The starting design was a nanobody modelled against bacterial acyl-ACP--UDP-N-acetylglucosamine O-acyltransferase, with all three CDRs resting on a surface of loops and helices. No experimental measurements were involved, so every structure and binding effect here is a computed prediction.

Target sequence: MKIHPTAIIDPKAELHETVEVGPYSVIDADVQIGAGTVIETHVRIYSGSRIGKFNRIHHATAIGGPPQNVGWDLNIKSGCIIGDNNVMREYFNMHRSQEEGGHTTIGNGCFLMENVTVSHDSHLGNNVIMVHAAATSGHVDIQDNAFVSGLSAIHQFCTIGENSMIGGCSKIVKDIPPYATADGNPATVIGLNAIGLKRAGFSPEARKKIKDAYKVIYHSNLNISQALKQLAEENDPSPEVQKIRNFFEKSERGVTDHR

Starting nanobody: QVQLQESGGGLEQPGGSLRLSCATSGVIFIIESMGWYRQAPGKQRELVATFYYTGRTNYADFVEGRFTISRDNAKNTVYLQMNGLRPEDTAVYYCHADELLLDDGEEAHYWGQGTQVTVSS

Predicted starting complex, target first:
């Protein structure tokens, strides 16, 4: 175990023997860290954090700090859960949940760049990319394989659909549907994430079915309710079309309009 | 810059098996896909299989279910399990990787040096 002498690690913290901890890092009690995870310099890991295997946690990252809500009760026991194979670059910040026993969460294989913030009660899936200074407000869900470009801000309670792409400096105020590209302040859907879908290994057939579903939703004489009814009647077995239907049906905040 | 190193090639009999591996090294941000191409003497390089970061795979038609591509994300290593080898599978097999360049969304493409697979006739 490679722990720098200046690191301050509570004796009740549970670190796998292969974990490395760099200079001036501080790790609280009630923290668990899995095999192969490397913690660099000046990292702060608050109580209630659960961190998986093979993560790389860069300089000045803070994980599990209290929510920034004024008057929040510091006695509430909550935390953060981080899966495996994630990269958190310098000055990454992740807040614990507001609610007793709750967690802010990150899945596996995410790349979270410099100065990214994942606010309280947000949930990131797998292979999410957030480029420098992108941020969530509270209660944001970012589904698998989404790409959030730099300096973008996501309003509380929004869901960012799987394999979507958000352009740089965007303000997201409604849900972003799966497989779409959104851009602007406030953001609108500007098309499909066609390049990203190809690079993710979606077949030409799958990409065509996605395109056809969005023609019904955004480029027809139908409102959303009518479009969803038509897609249901077509009953396409494609998983991608079913995911699009479910996303629109379950959206509580409403889904971003097409420009 | 990503460096790719193939291993596992060699001489095999028809119906036999080989497992190719490709390890990456160097500074790596995001590998979007890794895969295998092959080139027989006098022929053009052709795709064999691709493994995408989503876990999706793509195989050339001539594979006919005989080869399986897999990836160990923790090690950034891709494998090609080659079963039911035929003399026409004789070729140099090249590892290929696509890296996402975050600044502009472009890709960098990397190739290994190749490993020889020979199936006796």
């Amino acid at each position: 175990m490679k722990i720098h002498p200046t690191a301050i690690i509570d004796p009740k913290a549970e670190l796998h023997e292969t974990v490395e901890v760099g200079p001036y890092s501080v790790i609280d009690a009630d923290v668990q860290i899995g095999a192969g995870t490397v913690i660099e310099t000046h990292v702060r890991i608050y109580s209630g954090s659960r961190i998986g295997k093979f993560n790389r946690i860069h300089h000045a990252t803070a994980i599990g700090g209290p929510p920034q809500n004024v008057g929040w009760d510091l006695n509430i026991k909550s935390g953060c859960i981080i899966g495996d194979n994630n990269v958190m670059r310098e000055y990454f910040n992740m807040h614990r949940s507001q609610e007793e026993g709750g967690h802010t969460t990150i899945g596996n294989g995410c790349f979270l760049m410099e100065n990214v913030t994942v606010s309280h009660d947000s949930h990131l899936g797998n292979n999410v990319i957030m480029v420098h200074a992108a941020a969530t407000s509270g209660h944001v869900d970012i589904q698998d394989n989404a790409f959030v470009s730099g300096l973008s801000a996501i309003h509380q309670f929004c869901t960012i659909g799987e394999n979507s792409m958000i352009g740089g400096c965007s303000k997201i105020v409604k849900d972003i549907p799966p497989y779409a590209t959104a851009d602007g302040n406030p953001a609108t859907v500007i098309g499909l994430n066609a390049i990203g879908l190809k690079r993710a290994g979606f077949s030409p057939e799958a990409r065509k079915k996605i395109k056809d579903a969005y023609k019904v939703i955004y480029h027809s004489n139908l409102n959303i309710s009518q479009a969803l009814k038509q897609l249901a009647e077509e009953n396409d077995p494609s998983p991608e079309v079913q995911k699009i239907r479910n996303f629109f049906e379950k959206s509580e905040r409403g889904v971003t309009d097409h420009r | 810059q990503v460096q790719l190193q193939e291993s596992g090639g060699g001489l095999e009999q028809p119906g036999g098996s080989l497992r190719l591996s490709c390890a990456t090294s160097g500074v790596i941000f995001i590998i979007e896909s890794m895969g295998w191409y092959r080139q027989a003497p006098g022929k053009q390089r052709e795709l064999v299989a691709t493994f995408y970061y989503t876990g999706r795979t793509n195989y050339a038609d001539f594979v006919e279910g005989r080869f399986t591509i897999s990836r160990d994300n923790a090690k950034n290593t891709v494998y090609l399990q080659m079963n039911g080898l035929r003399p026409e599978d004789t070729a140099v097999y090249y590892c290929h990787a696509d890296e996402l360049l975050l600044d502009d969304g472009e890709e960098a493409h990397y190739w290994g040096q190749g490993t020889q697979v020979t199936v006796s006739s």

Residues are numbered sequentially along each chain, not by an antibody scheme. The binder's Ile30 (CDR1), Leu100 and Leu102 (CDR3) covered a hydrophobic patch formed by target Phe111, Met113, Ile129 and Phe147. Binder Glu32 and Glu107 made salt bridges to target Arg199. In CDR2, Tyr52, Tyr53, Thr54 and Arg56 lay along the target's stretch from Arg199 to Phe202.

## Design 1: T54S/L102F

With T54S/L102F, the nanobody was predicted to bind much worse than the starting design. Thr54 had hydrogen-bonded to the backbone of target Ala200, and Leu102 had rested on target Met113 and Phe147. The variant could not be placed reliably, and this design alone could not separate the two substitutions.

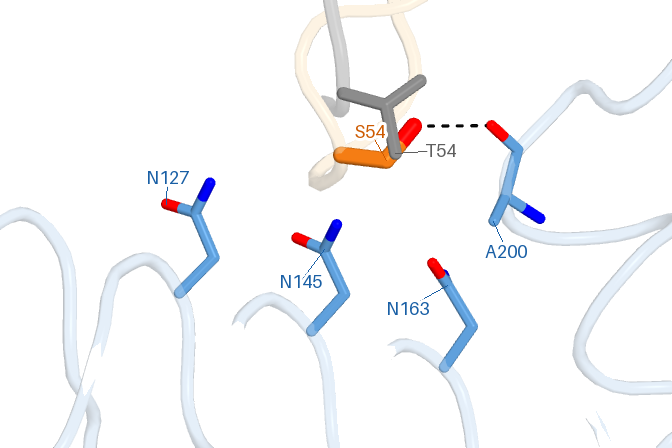
T54S near target Asn145 and Ala200, with the old side chain in gray, the new one in orange and target residues in blue. Throughout, dashed lines are the polar contacts of just the one model drawn; the discussion ignores those that don't recur across predictions.

## Design 2: F29N/I30S

Predicted affinity was much lower after F29N/I30S. In CDR1, Ile30 had lain against target Phe111 and Ile129, while Phe29 only grazed target Arg89 and Phe111. No dependable pose emerged. Smaller, polar side chains probably suited this hydrophobic surface poorly, though neither substitution was tested alone.

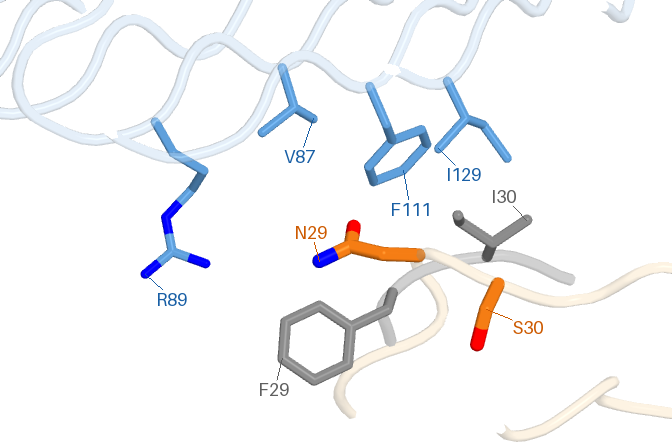
F29N/I30S laid onto the earlier pose, beside target Arg89, Phe111 and Ile129.

## Design 3: L100R

The CDR3 substitution L100R lowered predicted affinity. Arginine kept leucine's contact with target Phe147 but brought a positive charge close to target Arg199, so repulsion was the likely cost. The starting design remained the parent sequence.

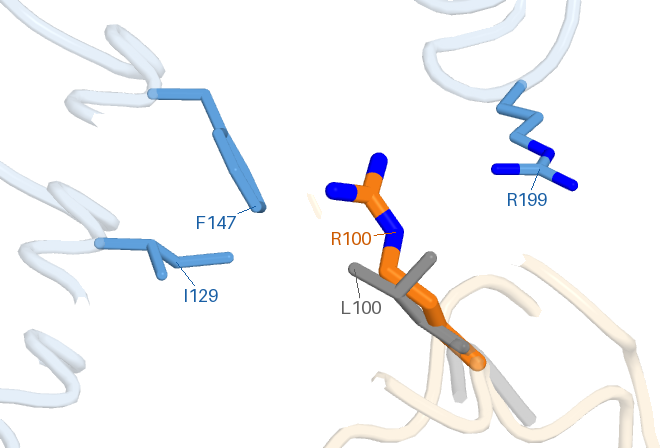
L100R with target Ile129, Phe147 and Arg199.

## Design 4: I30V

I30V was predicted to bind better and became the parent sequence. Valine, one carbon smaller, held on to target Phe111 but not Ile129. Binder Asn73 and Lys75 gained hydrogen bonds to target Asn85 and Asn127, respectively, while binder Leu100 and Leu102 drew back from target Phe147. The smaller side chain may have let the whole nanobody settle differently.

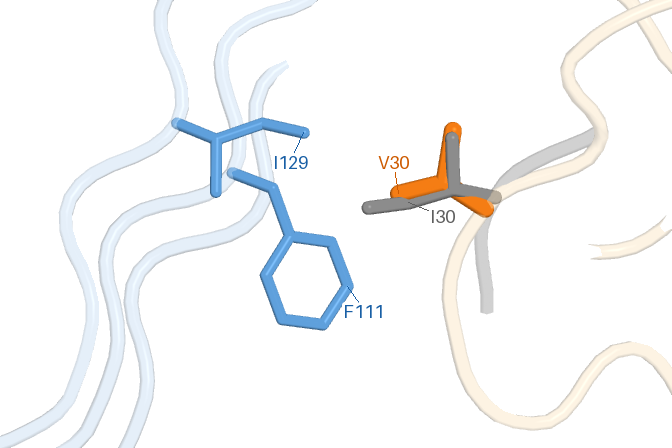
I30V beside target Phe111 and Ile129.

## Design 5: Y53R

Y53R gave lower predicted affinity than the new parent sequence. Tyr53 had fitted against target Asn127, Asn145 and Ala200, with a backbone hydrogen bond to Asn127. Arginine bonded to the backbone of Asn127 and leaned on target Ile129 instead. Binder Thr54 lost its hold on Ala200, and Arg56 its salt bridge to target Glu240, suggesting that the aromatic ring helped position CDR2.

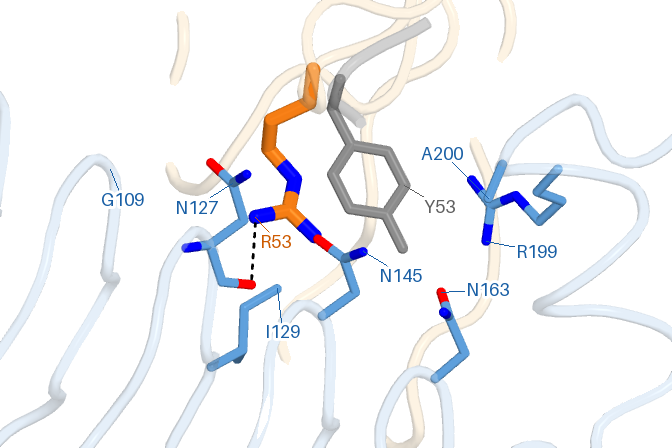
Y53R among target Asn127, Ile129, Asn145 and Ala200.

## Design 6: T54V

The design carrying T54V was predicted to bind much worse. Thr54 had touched target Asn145 and Ala200 and hydrogen-bonded to the latter's backbone; with valine, the model found no trustworthy placement. Valine has nearly threonine's shape but a methyl in place of its hydroxyl, which pointed to the importance of that polar group.

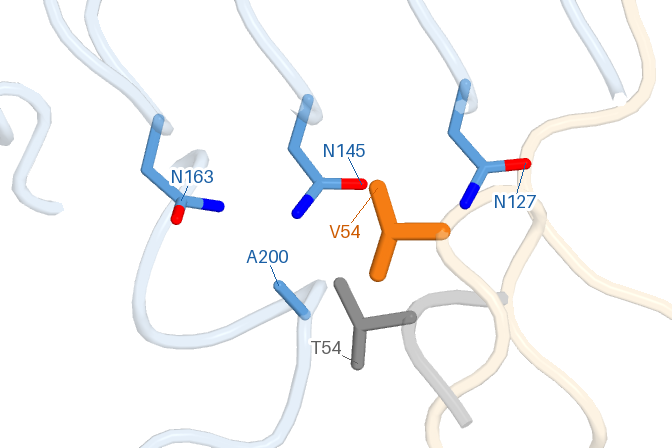
T54V near target Asn127, Asn145, Asn163 and Ala200.

## Design 7: E107K

Reversing a CDR3 charge with E107K made predicted affinity much lower. Glu107 had lain against target Arg199 and formed a salt bridge with it. The variant's pose was uncertain, but lysine presumably turned that attraction into repulsion.

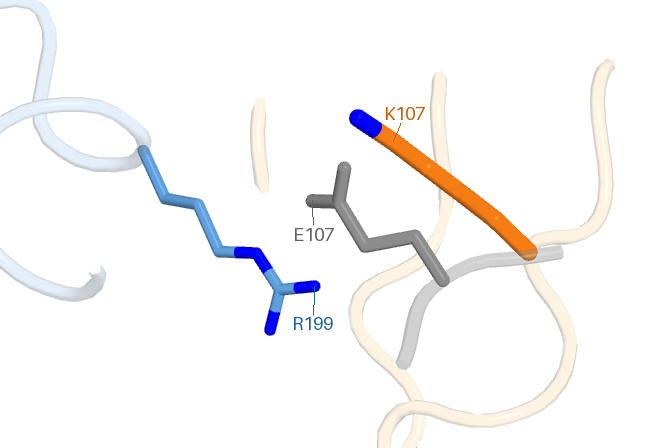
E107K beside target Arg199.

## Design 8: Y53R/L102P

Together, Y53R/L102P yielded a design predicted to bind worse. Arg53 again shifted toward target Ile129, and CDR2 again lost its bonds to target Ala200 and Glu240. Pro102 kept leucine's contact with target Met113, and binder Asp98 gained a salt bridge to target Arg199. The resemblance to Y53R alone made that substitution the likely cause.

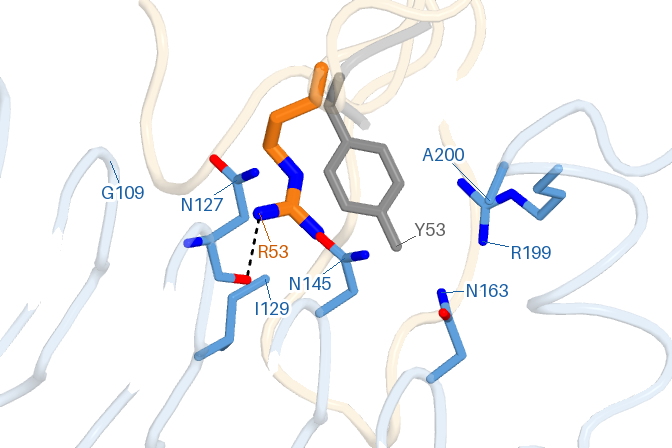
Y53R with target Asn127, Ile129, Arg199 and Ala200.

## Design 9: R56F

Predicted affinity fell sharply with R56F. Arg56 had stretched along target Gly201 and Phe202 and paired with target Glu240. Phenylalanine offers packing surface but no charge, so losing the salt bridge was a plausible explanation, although no reliable pose was available to show it.

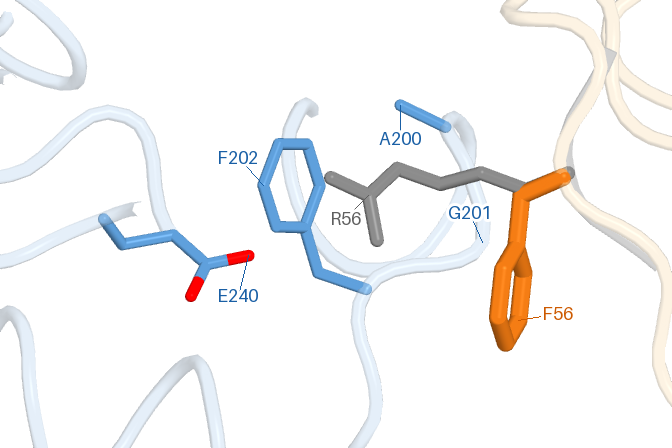
R56F laid onto the earlier pose, near target Gly201, Phe202 and Glu240.

## Design 10: L101N

L101N raised predicted affinity and joined I30V in the parent sequence. Neither leucine nor asparagine at this CDR3 position contacted the target consistently. Neighbouring Leu102, however, gained contacts with target Phe111, Ile129 and Phe147, while binder Phe29, Tyr52 and Lys75 lost theirs with target Met113, Arg199 and Asn127, respectively. The benefit was probably indirect, perhaps through a change in loop shape.

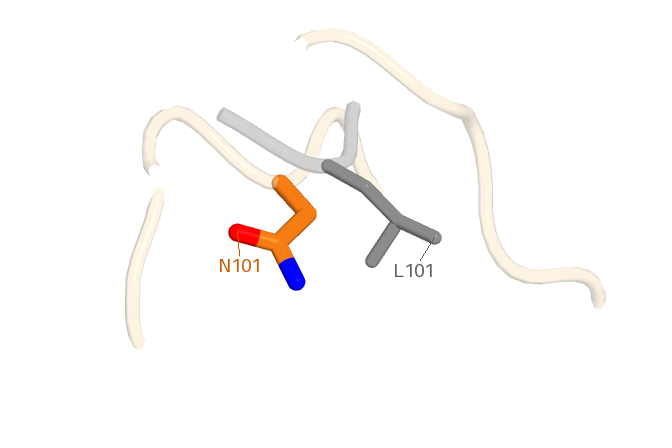
L101N, with no target residue close enough to be drawn.

## Design 11: F29Y/L102P

The F29Y/L102P design was predicted to bind better, and both substitutions were carried forward. Tyr29, like phenylalanine, only brushed target Phe111. Pro102 preserved leucine's contacts with target Phe111, Met113, Ile129 and Phe147, while binder Asp103 newly touched and hydrogen-bonded to target His132. Proline restricts the backbone and may have steadied CDR3, but neither substitution was isolated.

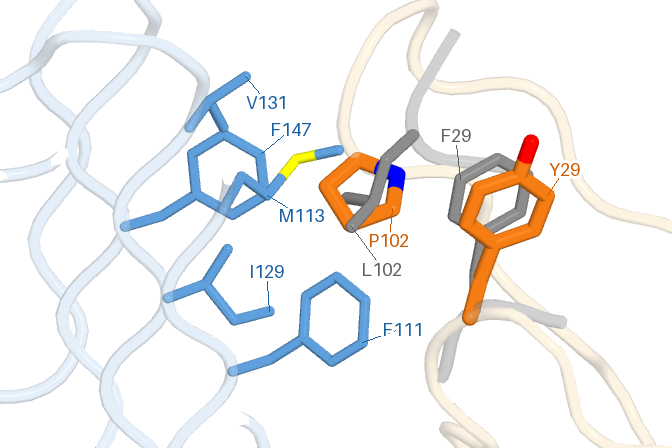
F29Y/L102P with target Phe111, Met113, Ile129 and Phe147.

## Design 12: G105P

G105P left predicted affinity far below that of the updated parent sequence. The backbone of Gly105 had hydrogen-bonded to target Arg199, which proline scarcely reached. Binder Pro102 traded target Phe111 for Val131, and binder Tyr29 and Leu100 gained contacts with target Met113 and Phe147, respectively. Proline lacks both glycine's flexibility and its backbone NH, and probably could not adopt the same bonding geometry.

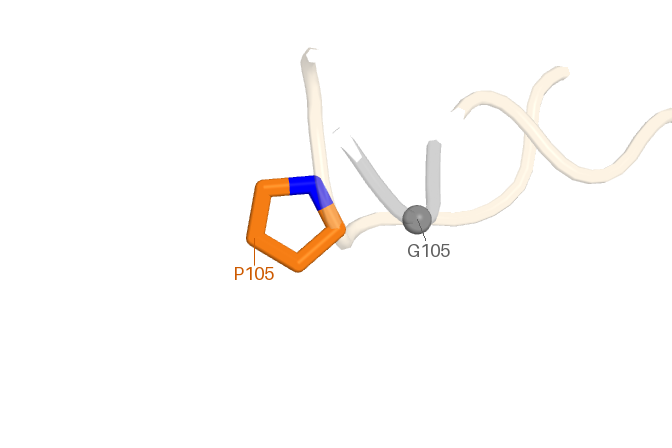
G105P, with no target residue near enough to be shown.

## Design 13: V30L/L100V

With V30L/L100V, the nanobody was predicted to bind much worse. Val30 by now contacted both target Phe111 and Ile129, whereas leucine merely skimmed Ile129. Leu100 had lightly touched target Phe147 and Arg199, and valine kept only the latter. Binder Asp103 gained target Val131, but Tyr53 lost packing against target Asn145 and Ala200, as did Glu107 against Arg199. Either change in side-chain shape could have unseated the binder.

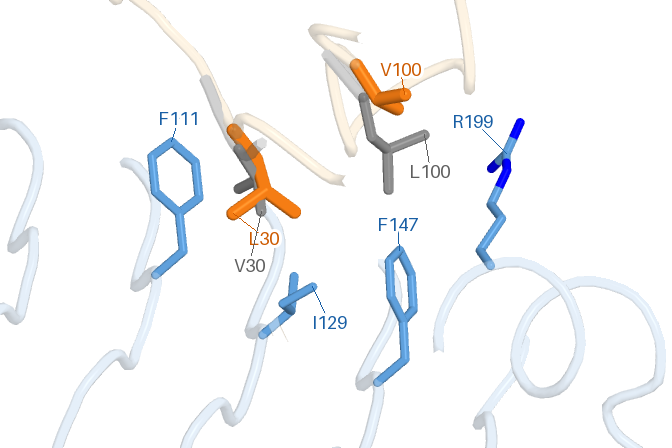
V30L/L100V near target Phe111, Ile129, Phe147 and Arg199.

## Design 14: T54S

On its own, T54S lowered predicted affinity. Serine retained both the hydrogen bond and the contact with target Ala200, yet neighbouring Tyr53 came away from target Asn127, Asn145 and Ala200. Read alongside T54V, this suggested that threonine supplied two things: a hydroxyl for bonding and a methyl that helped keep CDR2 in place.

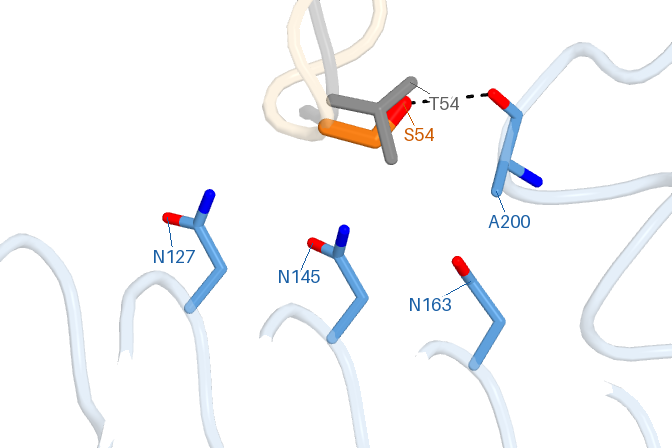
T54S beside target Asn127, Asn145, Asn163 and Ala200.

## The resulting interface

The best was design 11, which carried F29Y/I30V/L101N/L102P. It was predicted to bind much better than the starting design, and its interface was modelled with confidence.

Final nanobody: QVQLQESGGGLEQPGGSLRLSCATSGVIYVIESMGWYRQAPGKQRELVATFYYTGRTNYADFVEGRFTISRDNAKNTVYLQMNGLRPEDTAVYYCHADELNPDDGEEAHYWGQGTQVTVSS

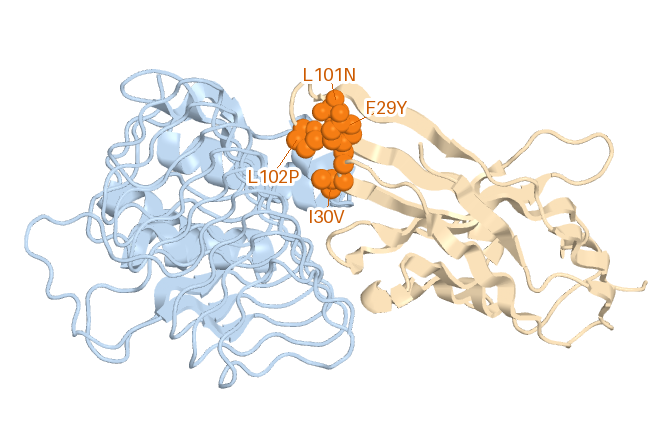
The final complex, with the target in pale blue, the binder in pale orange and side chains that differ from the start as orange spheres.

The predictions favored a binder that met target Arg199 with acidic side chains at positions 32 and 107 and with the backbone of Gly105. In CDR2, the favored design kept aromatic Tyr52 and Tyr53 for packing, Thr54 for bonding to the backbone of target Ala200, and positively charged Arg56 opposite target Glu240. The target's hydrophobic patch was best covered by compact, nonpolar Val30 and Pro102, with polar Asn101 making no steady contact and Asp103 reaching target His132.

The predictions disfavored positive charge at binder positions 100 and 107, arginine at 53, serine or valine at 54, phenylalanine at 56 and proline at 105. Serine and leucine at 30 also fared poorly, though each was tried only with a second substitution. Even conservative substitutions could shift contacts elsewhere, so the favored side chains were those that suited both their own patch of target and the seating of the loops around them.